The binder, an antibody Fv, covers a patch of UPF0237 protein DIY07_08390 formed by two helices and their adjoining loops. One helix presents mainly small residues, while the other is rich in charged side chains.

Target sequence: MKAIITVVGKDSKGIVAGVSGKIAELGLNIDDISQTVLDDYFTMMTVVSSEDKKDFTVLRQELDVFGEKRGIKINIQSTAIFDAMHNL

Starting design: VH: QVELVQSGAEVKKPGESLKISCKGSGYNFSSSFIGWVRQAPGKGLEWMGEILVSKSHTEYSPSFQGQVTISADKSISTAYLQWSSLKASDTAMYYCARYRPELKAYAYWGQGTLVTVSS VL: DIALTQPASVSGSPGQSITISCTGTSSDGEGDEYVSWYQQHPGKAPKLMIYEYDKRPSGVSNRFSGSKSGNTASLTISGLQAEDEADYYCSSRGLTSNRYVFGGGTKLTVL

Co-folded model of the target and the binder:
Amino acid sequence: MKAIITVVGKDSKGIVAGVSGKIAELGLNIDDISQTVLDDYFTMMTVVSSEDKKDFTVLRQELDVFGEKRGIKINIQSTAIFDAMHNL
Amino acid sequence: QVELVQSGAEVKKPGESLKISCKGSGYNFSSSFIGWVRQAPGKGLEWMGEILVSKSHTEYSPSFQGQVTISADKSISTAYLQWSSLKASDTAMYYCARYRPELKAYAYWGQGTLVTVSS
Amino acid sequence: DIALTQPASVSGSPGQSITISCTGTSSDGEGDEYVSWYQQHPGKAPKLMIYEYDKRPSGVSNRFSGSKSGNTASLTISGLQAEDEADYYCSSRGLTSNRYVFGGGTKLTVL
């Protein structure tokens, strides 16, 4: 499976390390990361993959609660729907 | 302005049930995290768990998982800590506290509820 | 899972500076993250003194300061006063954990 994880929140130290560690704990590989600070907000896009089947409802809930406890918003979405829409 | 007011002291016997309360004011209770902290007599602080009220999501310390129930009632801005069967070792002071994600800390504390469990 | 280790006690004389250490260890290879410090006088609820290693909430004296070096956080109290005699706890939610942890506490005695 392949997915995109997006992070938005007030810039604070440890966001990248914390989110990356959580992604690894969930059994996902980080394939690519893009991050920037816009105004006072940190934003990050992470492409993740796994050879195993993953339940997106579970992943979304885990990431959402993890983010809430740290004052950041984390979303995950499958790339399969975007690939189908763009590849004809 | 932010205030957490806990229910009064309790004297109980082993095997009895108990539900203590923590009423919040001066902030948006529905979007808050409320934690519970135990302090046995002469001992340190032990984090028991917390509830994210908006999602009714609880997290427990492994030491307290299955031993207590944390819950909340948004309509009266109140969080609860509950035992189905008290033990003498549950004798302690119990604090509720409001966690602030932007501080990553418990910034506001209730006055504590003393629970005494004895034969 | 993170564990926080504090000395059991420290002491100092009025006017001196003292430092309380808090050293983190973690089974996931990460030390303590976003360490906070709480003061507790006997019979009272804990009070937040320092958050995010070195930030002071409104109403906390600037005699209290925090710092970090590696996996060790420190609380420093300068100009020690009798009312500083209390128990002090460090705490953290680990880098990847949903769980919160307190250190074992340090009793500060002012001689």

All structures and binding changes described here are computed, not measured at the bench. Binder residues carry H: (heavy chain) or L: (light chain), and target residues have no prefix. Numbering runs sequentially along each chain. Each mutant is made from, and compared with, the best design so far, called the template.

## Mutant 1

Combining H:glutamate 50 to tyrosine, H:histidine 57 to methionine and L:leucine 95 to asparagine appears to impair predicted binding severely.

In the template, H:Glu50 forms a salt bridge with Lys69, H:His57 rests against Val65, and L:Leu95 covers Ala17 and Gly18. The mutant cannot be placed reliably, so we can only infer that losing a charge pair and nonpolar contact is costly.

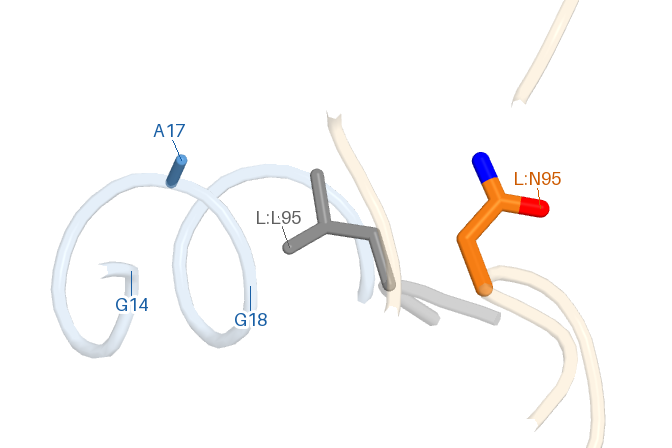
L:leucine 95 to asparagine is overlaid on the template's pose near Ala17 and Gly18, with the old side chain gray, the new one orange and target residues blue. Here and below, any dashes link polar atoms that lie close in one sampled model; a bond that most other predictions lack is treated as absent in the text.

## Mutant 2

With H:glutamate 59 to proline, H:tyrosine 99 to serine and L:tyrosine 34 to threonine, predicted binding is far looser than the template's.

H:Tyr99 and L:Tyr34 hydrogen-bond to the backbones of Lys69 and Lys13, respectively. Shorter replacements probably cannot reach, and proline may strain CDR-H2, but no dependable pose is available to check.

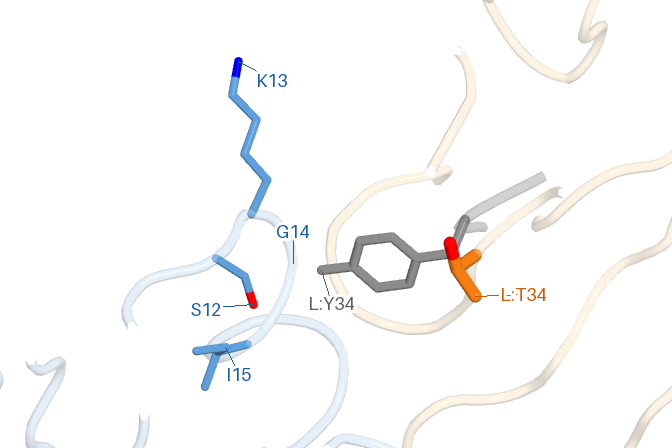
L:tyrosine 34 to threonine is overlaid on the template's pose near Lys13 and Gly14.

## Mutant 3

Carrying L:tyrosine 34 to phenylalanine, L:leucine 95 to phenylalanine and L:serine 97 to arginine, the binder is predicted to attach less firmly.

Phenylalanine lacks the hydroxyl that L:Tyr34 offers Lys13, and arginine adds positive charge where the binder's backbone meets Arg70. Either could hurt, though the new geometry is uncertain.

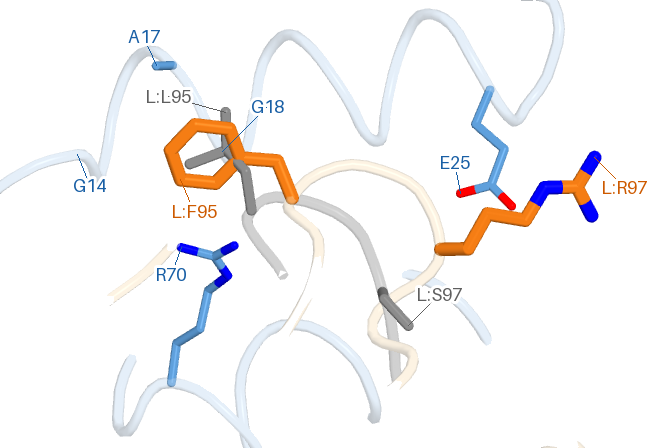
L:leucine 95 to phenylalanine and L:serine 97 to arginine appear with Ala17, Gly18 and Arg70.

## Mutant 4

Given L:tyrosine 34 to tryptophan, L:leucine 95 to isoleucine and L:serine 97 to tyrosine, the mutant is expected to fall short of the template.

Again the pose is unresolved. Larger rings and altered branching may disturb the template's fit against Lys13, Ala17, Gly18 and Arg70.

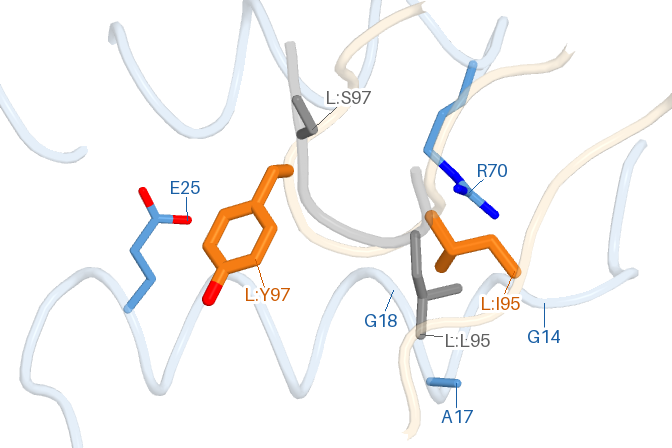
L:leucine 95 to isoleucine and L:serine 97 to tyrosine appear with Ala17, Gly18 and Arg70.

## Mutant 5

The single edit L:threonine 96 to serine appears to improve predicted binding, and this mutant becomes the template.

In CDR-L3, threonine contacts Gly21, whereas serine contacts both Gly18 and Gly21. Glycines leave a helix's backbone exposed, so dropping a methyl group plausibly lets the loop settle closer. Elsewhere, H:Lys55 gains a salt bridge to Glu68, while H:Tyr99 loses its hydrogen bond to Lys69.

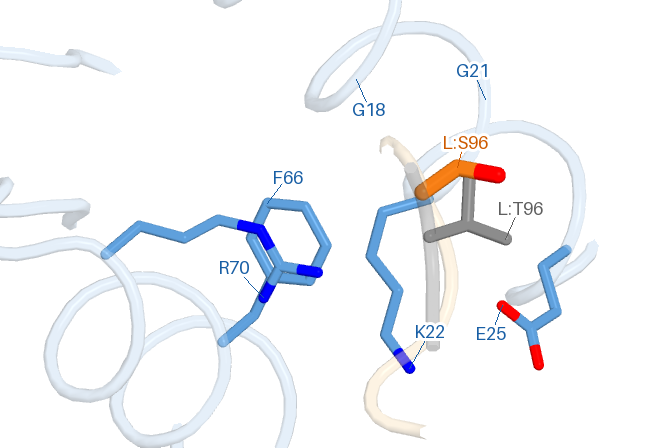
L:threonine 96 to serine is shown with Gly18, Gly21 and Lys22.

## Mutant 6

With H:glutamate 50 to aspartate, H:leucine 52 to isoleucine and L:arginine 93 to leucine, predicted binding is tighter, and all three edits enter the template.

L:Arg93 holds a positive charge near Lys69 and Arg70. Leucine removes that repulsion and lies against Arg70, a plausible source of the gain. However, H:Ile52 also makes fuller contact with Val65 and H:Tyr99 regains its hydrogen bond, while H:Asp50 keeps the salt bridge. No single edit can take the credit.

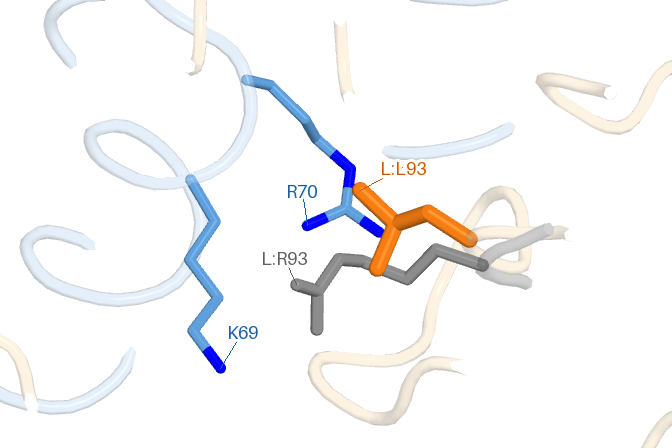
L:arginine 93 to leucine is shown with Lys69 and Arg70.

## Mutant 7

Carrying H:histidine 57 to glutamine, H:lysine 104 to tyrosine and L:serine 96 to phenylalanine, the binder is predicted to hold less firmly.

These positions still touch Val65, Arg70 and Gly21, respectively, and L:Phe96 also reaches Gly18. The contacts do not explain the decline.

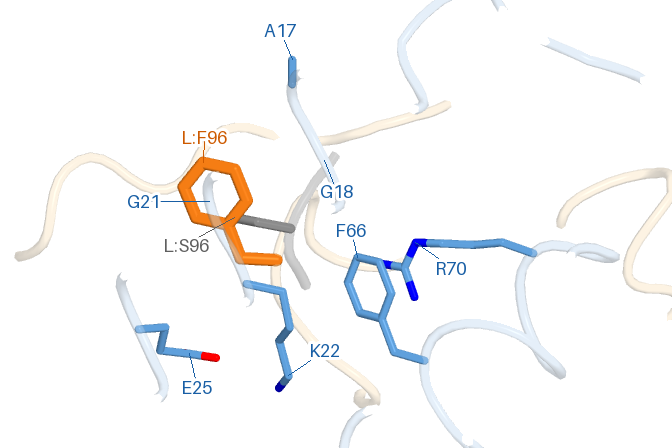
L:serine 96 to phenylalanine is shown with Gly18 and Gly21.

## Mutant 8

Given H:aspartate 50 to tyrosine, L:leucine 93 to glutamate and L:serine 96 to arginine, binding is expected to fall far below the template's.

No trustworthy pose emerges. As in mutant 1, Lys69 loses its acidic partner at H:50, and a long arginine may fit poorly against Gly21. A new acid at L:93 does not rescue the combination.

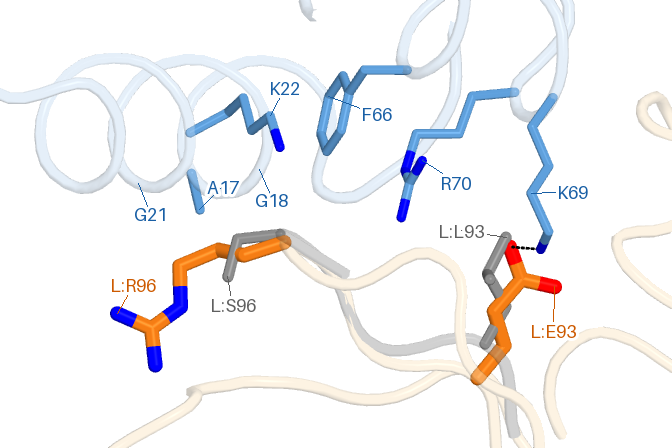
L:serine 96 to arginine and L:leucine 93 to glutamate appear with Gly21, Lys69 and Arg70.

## Mutant 9

Together, H:lysine 104 to arginine, L:glycine 29 to proline and L:aspartate 32 to valine appear to leave predicted binding about the same. The template stays.

H:Arg104 lies against Arg70 as lysine does, and keeps the same charge. The two CDR-L1 positions have little or no target contact before or after, which may explain their tolerance.

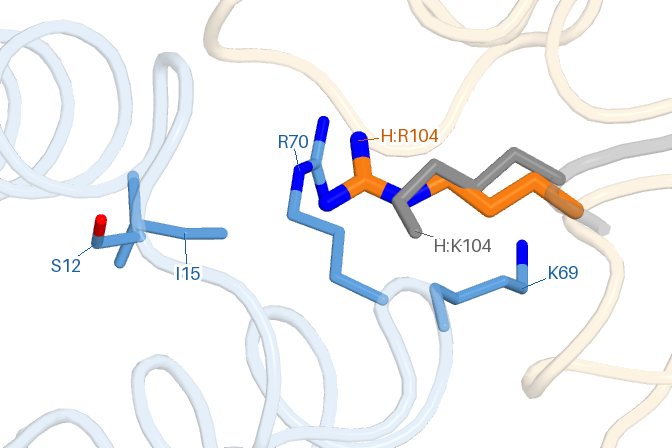
H:lysine 104 to arginine is shown with Lys69 and Arg70.

## Mutant 10

With H:phenylalanine 33 to tyrosine, H:lysine 104 to serine and L:glutamate 52 to alanine, modelled binding is looser.

H:Tyr33 gains a hydrogen bond to Glu68 but gives up contact with Lys69. H:Ser104 no longer reaches Arg70, L:Ala52 loses a glancing touch on Ser12, and hydrogen bonds from L:Tyr34 and L:Asn98 disappear. The losses seem to outweigh the new bond.

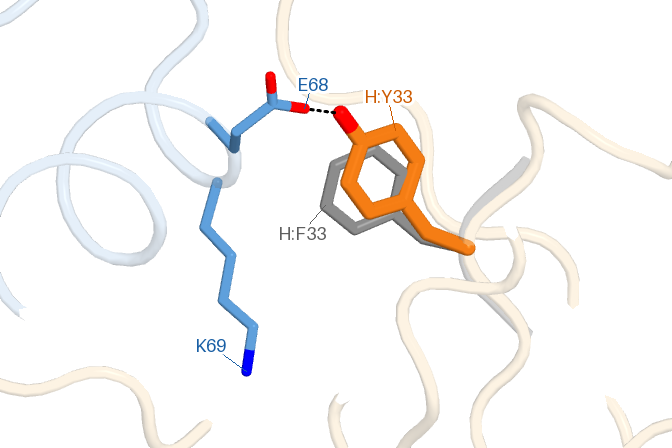
H:phenylalanine 33 to tyrosine is shown with Glu68 and Lys69.

## Mutant 11

Carrying H:tyrosine 99 to arginine, L:glycine 94 to asparagine and L:asparagine 98 to aspartate, the binder is predicted to attach much less firmly.

The original residues all hydrogen-bond to Lys69 or Arg70. The mutant's placement is unreliable, but arginine may repel this basic pair, and replacing glycine may reshape CDR-L3.

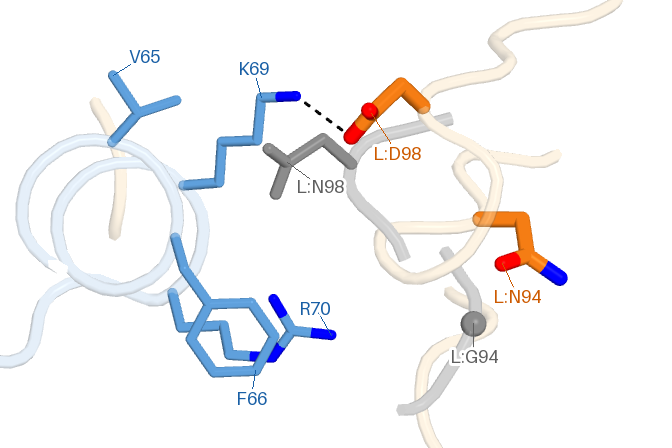
L:asparagine 98 to aspartate and L:glycine 94 to asparagine appear with Lys69 and Arg70.

## Mutant 12

Given L:tyrosine 34 to tryptophan, L:glycine 94 to glutamine and L:serine 97 to glutamine, the mutant is expected to trail the template.

L:Trp34 touches Lys13 without hydrogen-bonding to it, and both glutamines lose the backbone bonds to Arg70. The binder shifts, and a new salt bridge from L:Asp32 to Arg70 apparently cannot compensate. Note that side-chain edits can undo backbone contacts.

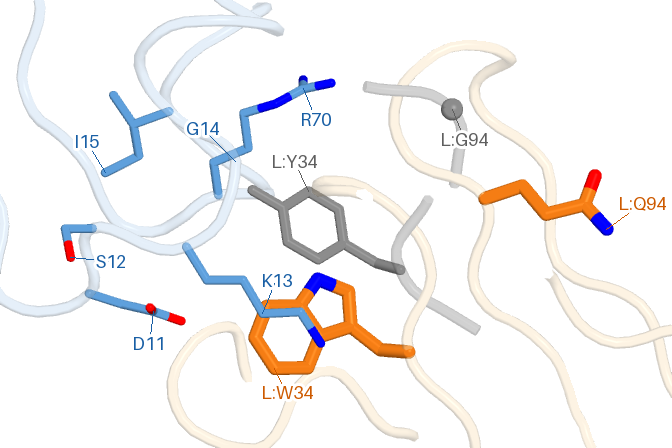
L:tyrosine 34 to tryptophan and L:glycine 94 to glutamine appear with Lys13 and Arg70.

## Mutant 13

Combining H:glutamate 59 to glutamine, L:tyrosine 34 to serine and L:tyrosine 53 to aspartate appears to impair computed binding.

H:Gln59 gains a hydrogen bond to Lys69, and L:Asp53 a salt bridge to Lys13. Against that, L:Ser34 loses hold of Lys13, and L:Ser97 of Arg70. Polar contacts compete with water, so the new ones may repay little.

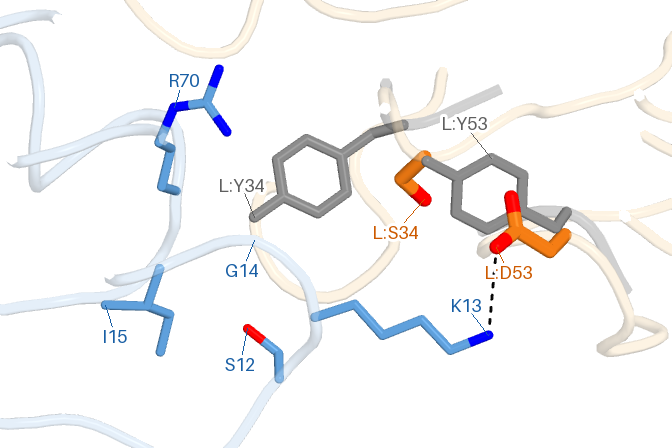
L:tyrosine 34 to serine and L:tyrosine 53 to aspartate appear with Lys13 and Gly14.

## Mutant 14

With H:isoleucine 52 to glutamate, L:leucine 93 to valine and L:serine 96 to lysine, predicted binding is far looser.

H:Glu52 trades nonpolar contact with Val65 for a negative charge near Glu68, and the shorter L:Val93 only grazes Lys69 and Arg70. L:Lys96 still meets Gly21. Repulsion and poorer packing probably both contribute.

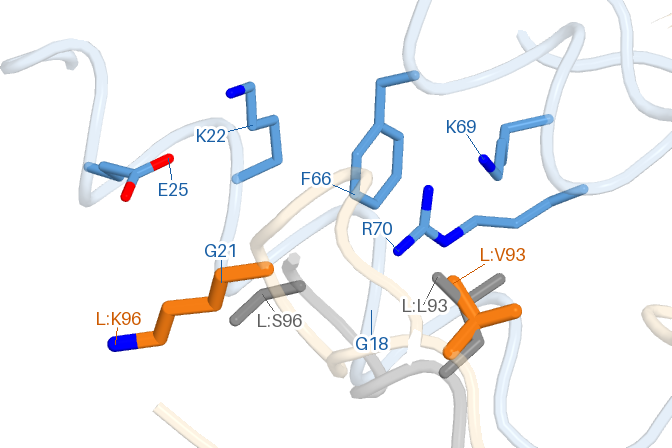
L:serine 96 to lysine and L:leucine 93 to valine appear with Gly21, Lys69 and Arg70.

## Mutant 15

Carrying H:aspartate 50 to glutamate, H:isoleucine 52 to tyrosine and L:glutamate 52 to threonine, the binder is predicted to attach more firmly, and it becomes the template.

The restored, longer H:Glu50 lies against Lys69 while keeping the salt bridge. The broad H:Tyr52 ring spans Val65 and Glu68, where isoleucine covers only Val65, and H:His57 gains a hydrogen bond to Glu62. L:Thr52 makes no lasting contact, which points toward the heavy-chain edits without isolating them.

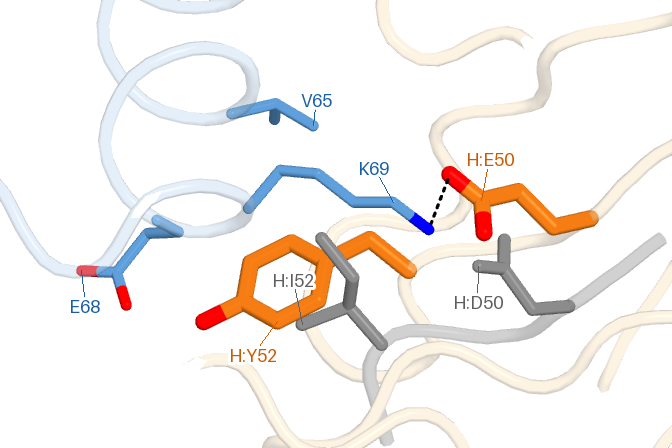
H:isoleucine 52 to tyrosine and H:aspartate 50 to glutamate appear with Val65, Glu68 and Lys69.

## Mutant 16

Given L:asparagine 98 to leucine, the mutant is expected to bind less well than the template.

Leucine adds contact with Phe66 and a backbone bond to Lys69, but lacks the amide that hydrogen-bonds to Arg70. L:Ser96 also loses its bond to the Gly18 backbone. Since the two side chains are similar in size, polarity seems to matter here.

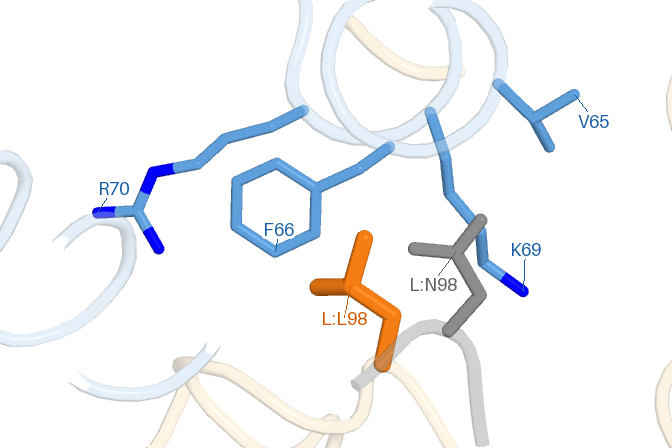
L:asparagine 98 to leucine is shown with Phe66, Lys69 and Arg70.

## What the target wants

Mutant 15 is the best design overall, with far better predicted binding than the start and a moderately confident modelled interface. Its net edits are H:leucine 52 to tyrosine, L:glutamate 52 to threonine, L:arginine 93 to leucine and L:threonine 96 to serine.

Final design: VH: QVELVQSGAEVKKPGESLKISCKGSGYNFSSSFIGWVRQAPGKGLEWMGEIYVSKSHTEYSPSFQGQVTISADKSISTAYLQWSSLKASDTAMYYCARYRPELKAYAYWGQGTLVTVSS VL: DIALTQPASVSGSPGQSITISCTGTSSDGEGDEYVSWYQQHPGKAPKLMIYTYDKRPSGVSNRFSGSKSGNTASLTISGLQAEDEADYYCSSLGLSSNRYVFGGGTKLTVL

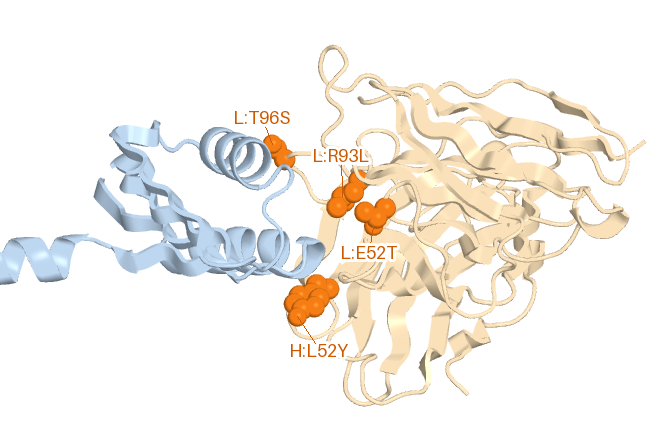
The final complex shows the target in pale blue and the binder in pale orange, with side chains that differ from the start as orange spheres.

The predictions favor a binder built around Lys69 and Arg70: an acid at H:50, aromatic packing from H:Phe33 and H:Tyr99, a nonpolar leucine at L:93, an amide at L:98, and backbone hydrogen bonds from L:Gly94 and L:Ser97. Beside that core, they favor H:Tyr52 across Val65 and Glu68, supported by H:His57 at Glu62 and H:Lys55 at Asp64. On the other helix they favor L:Leu95 and a small serine at L:96, with L:Tyr34 reaching the nearby Lys13 backbone.

They disfavor removing the acid at H:50, placing an acid at H:52, replacing L:Tyr34, or enlarging the small CDR-L3 residues. Only the preferences at L:96 and L:98 rest on single edits, and the others are inferred from combinations.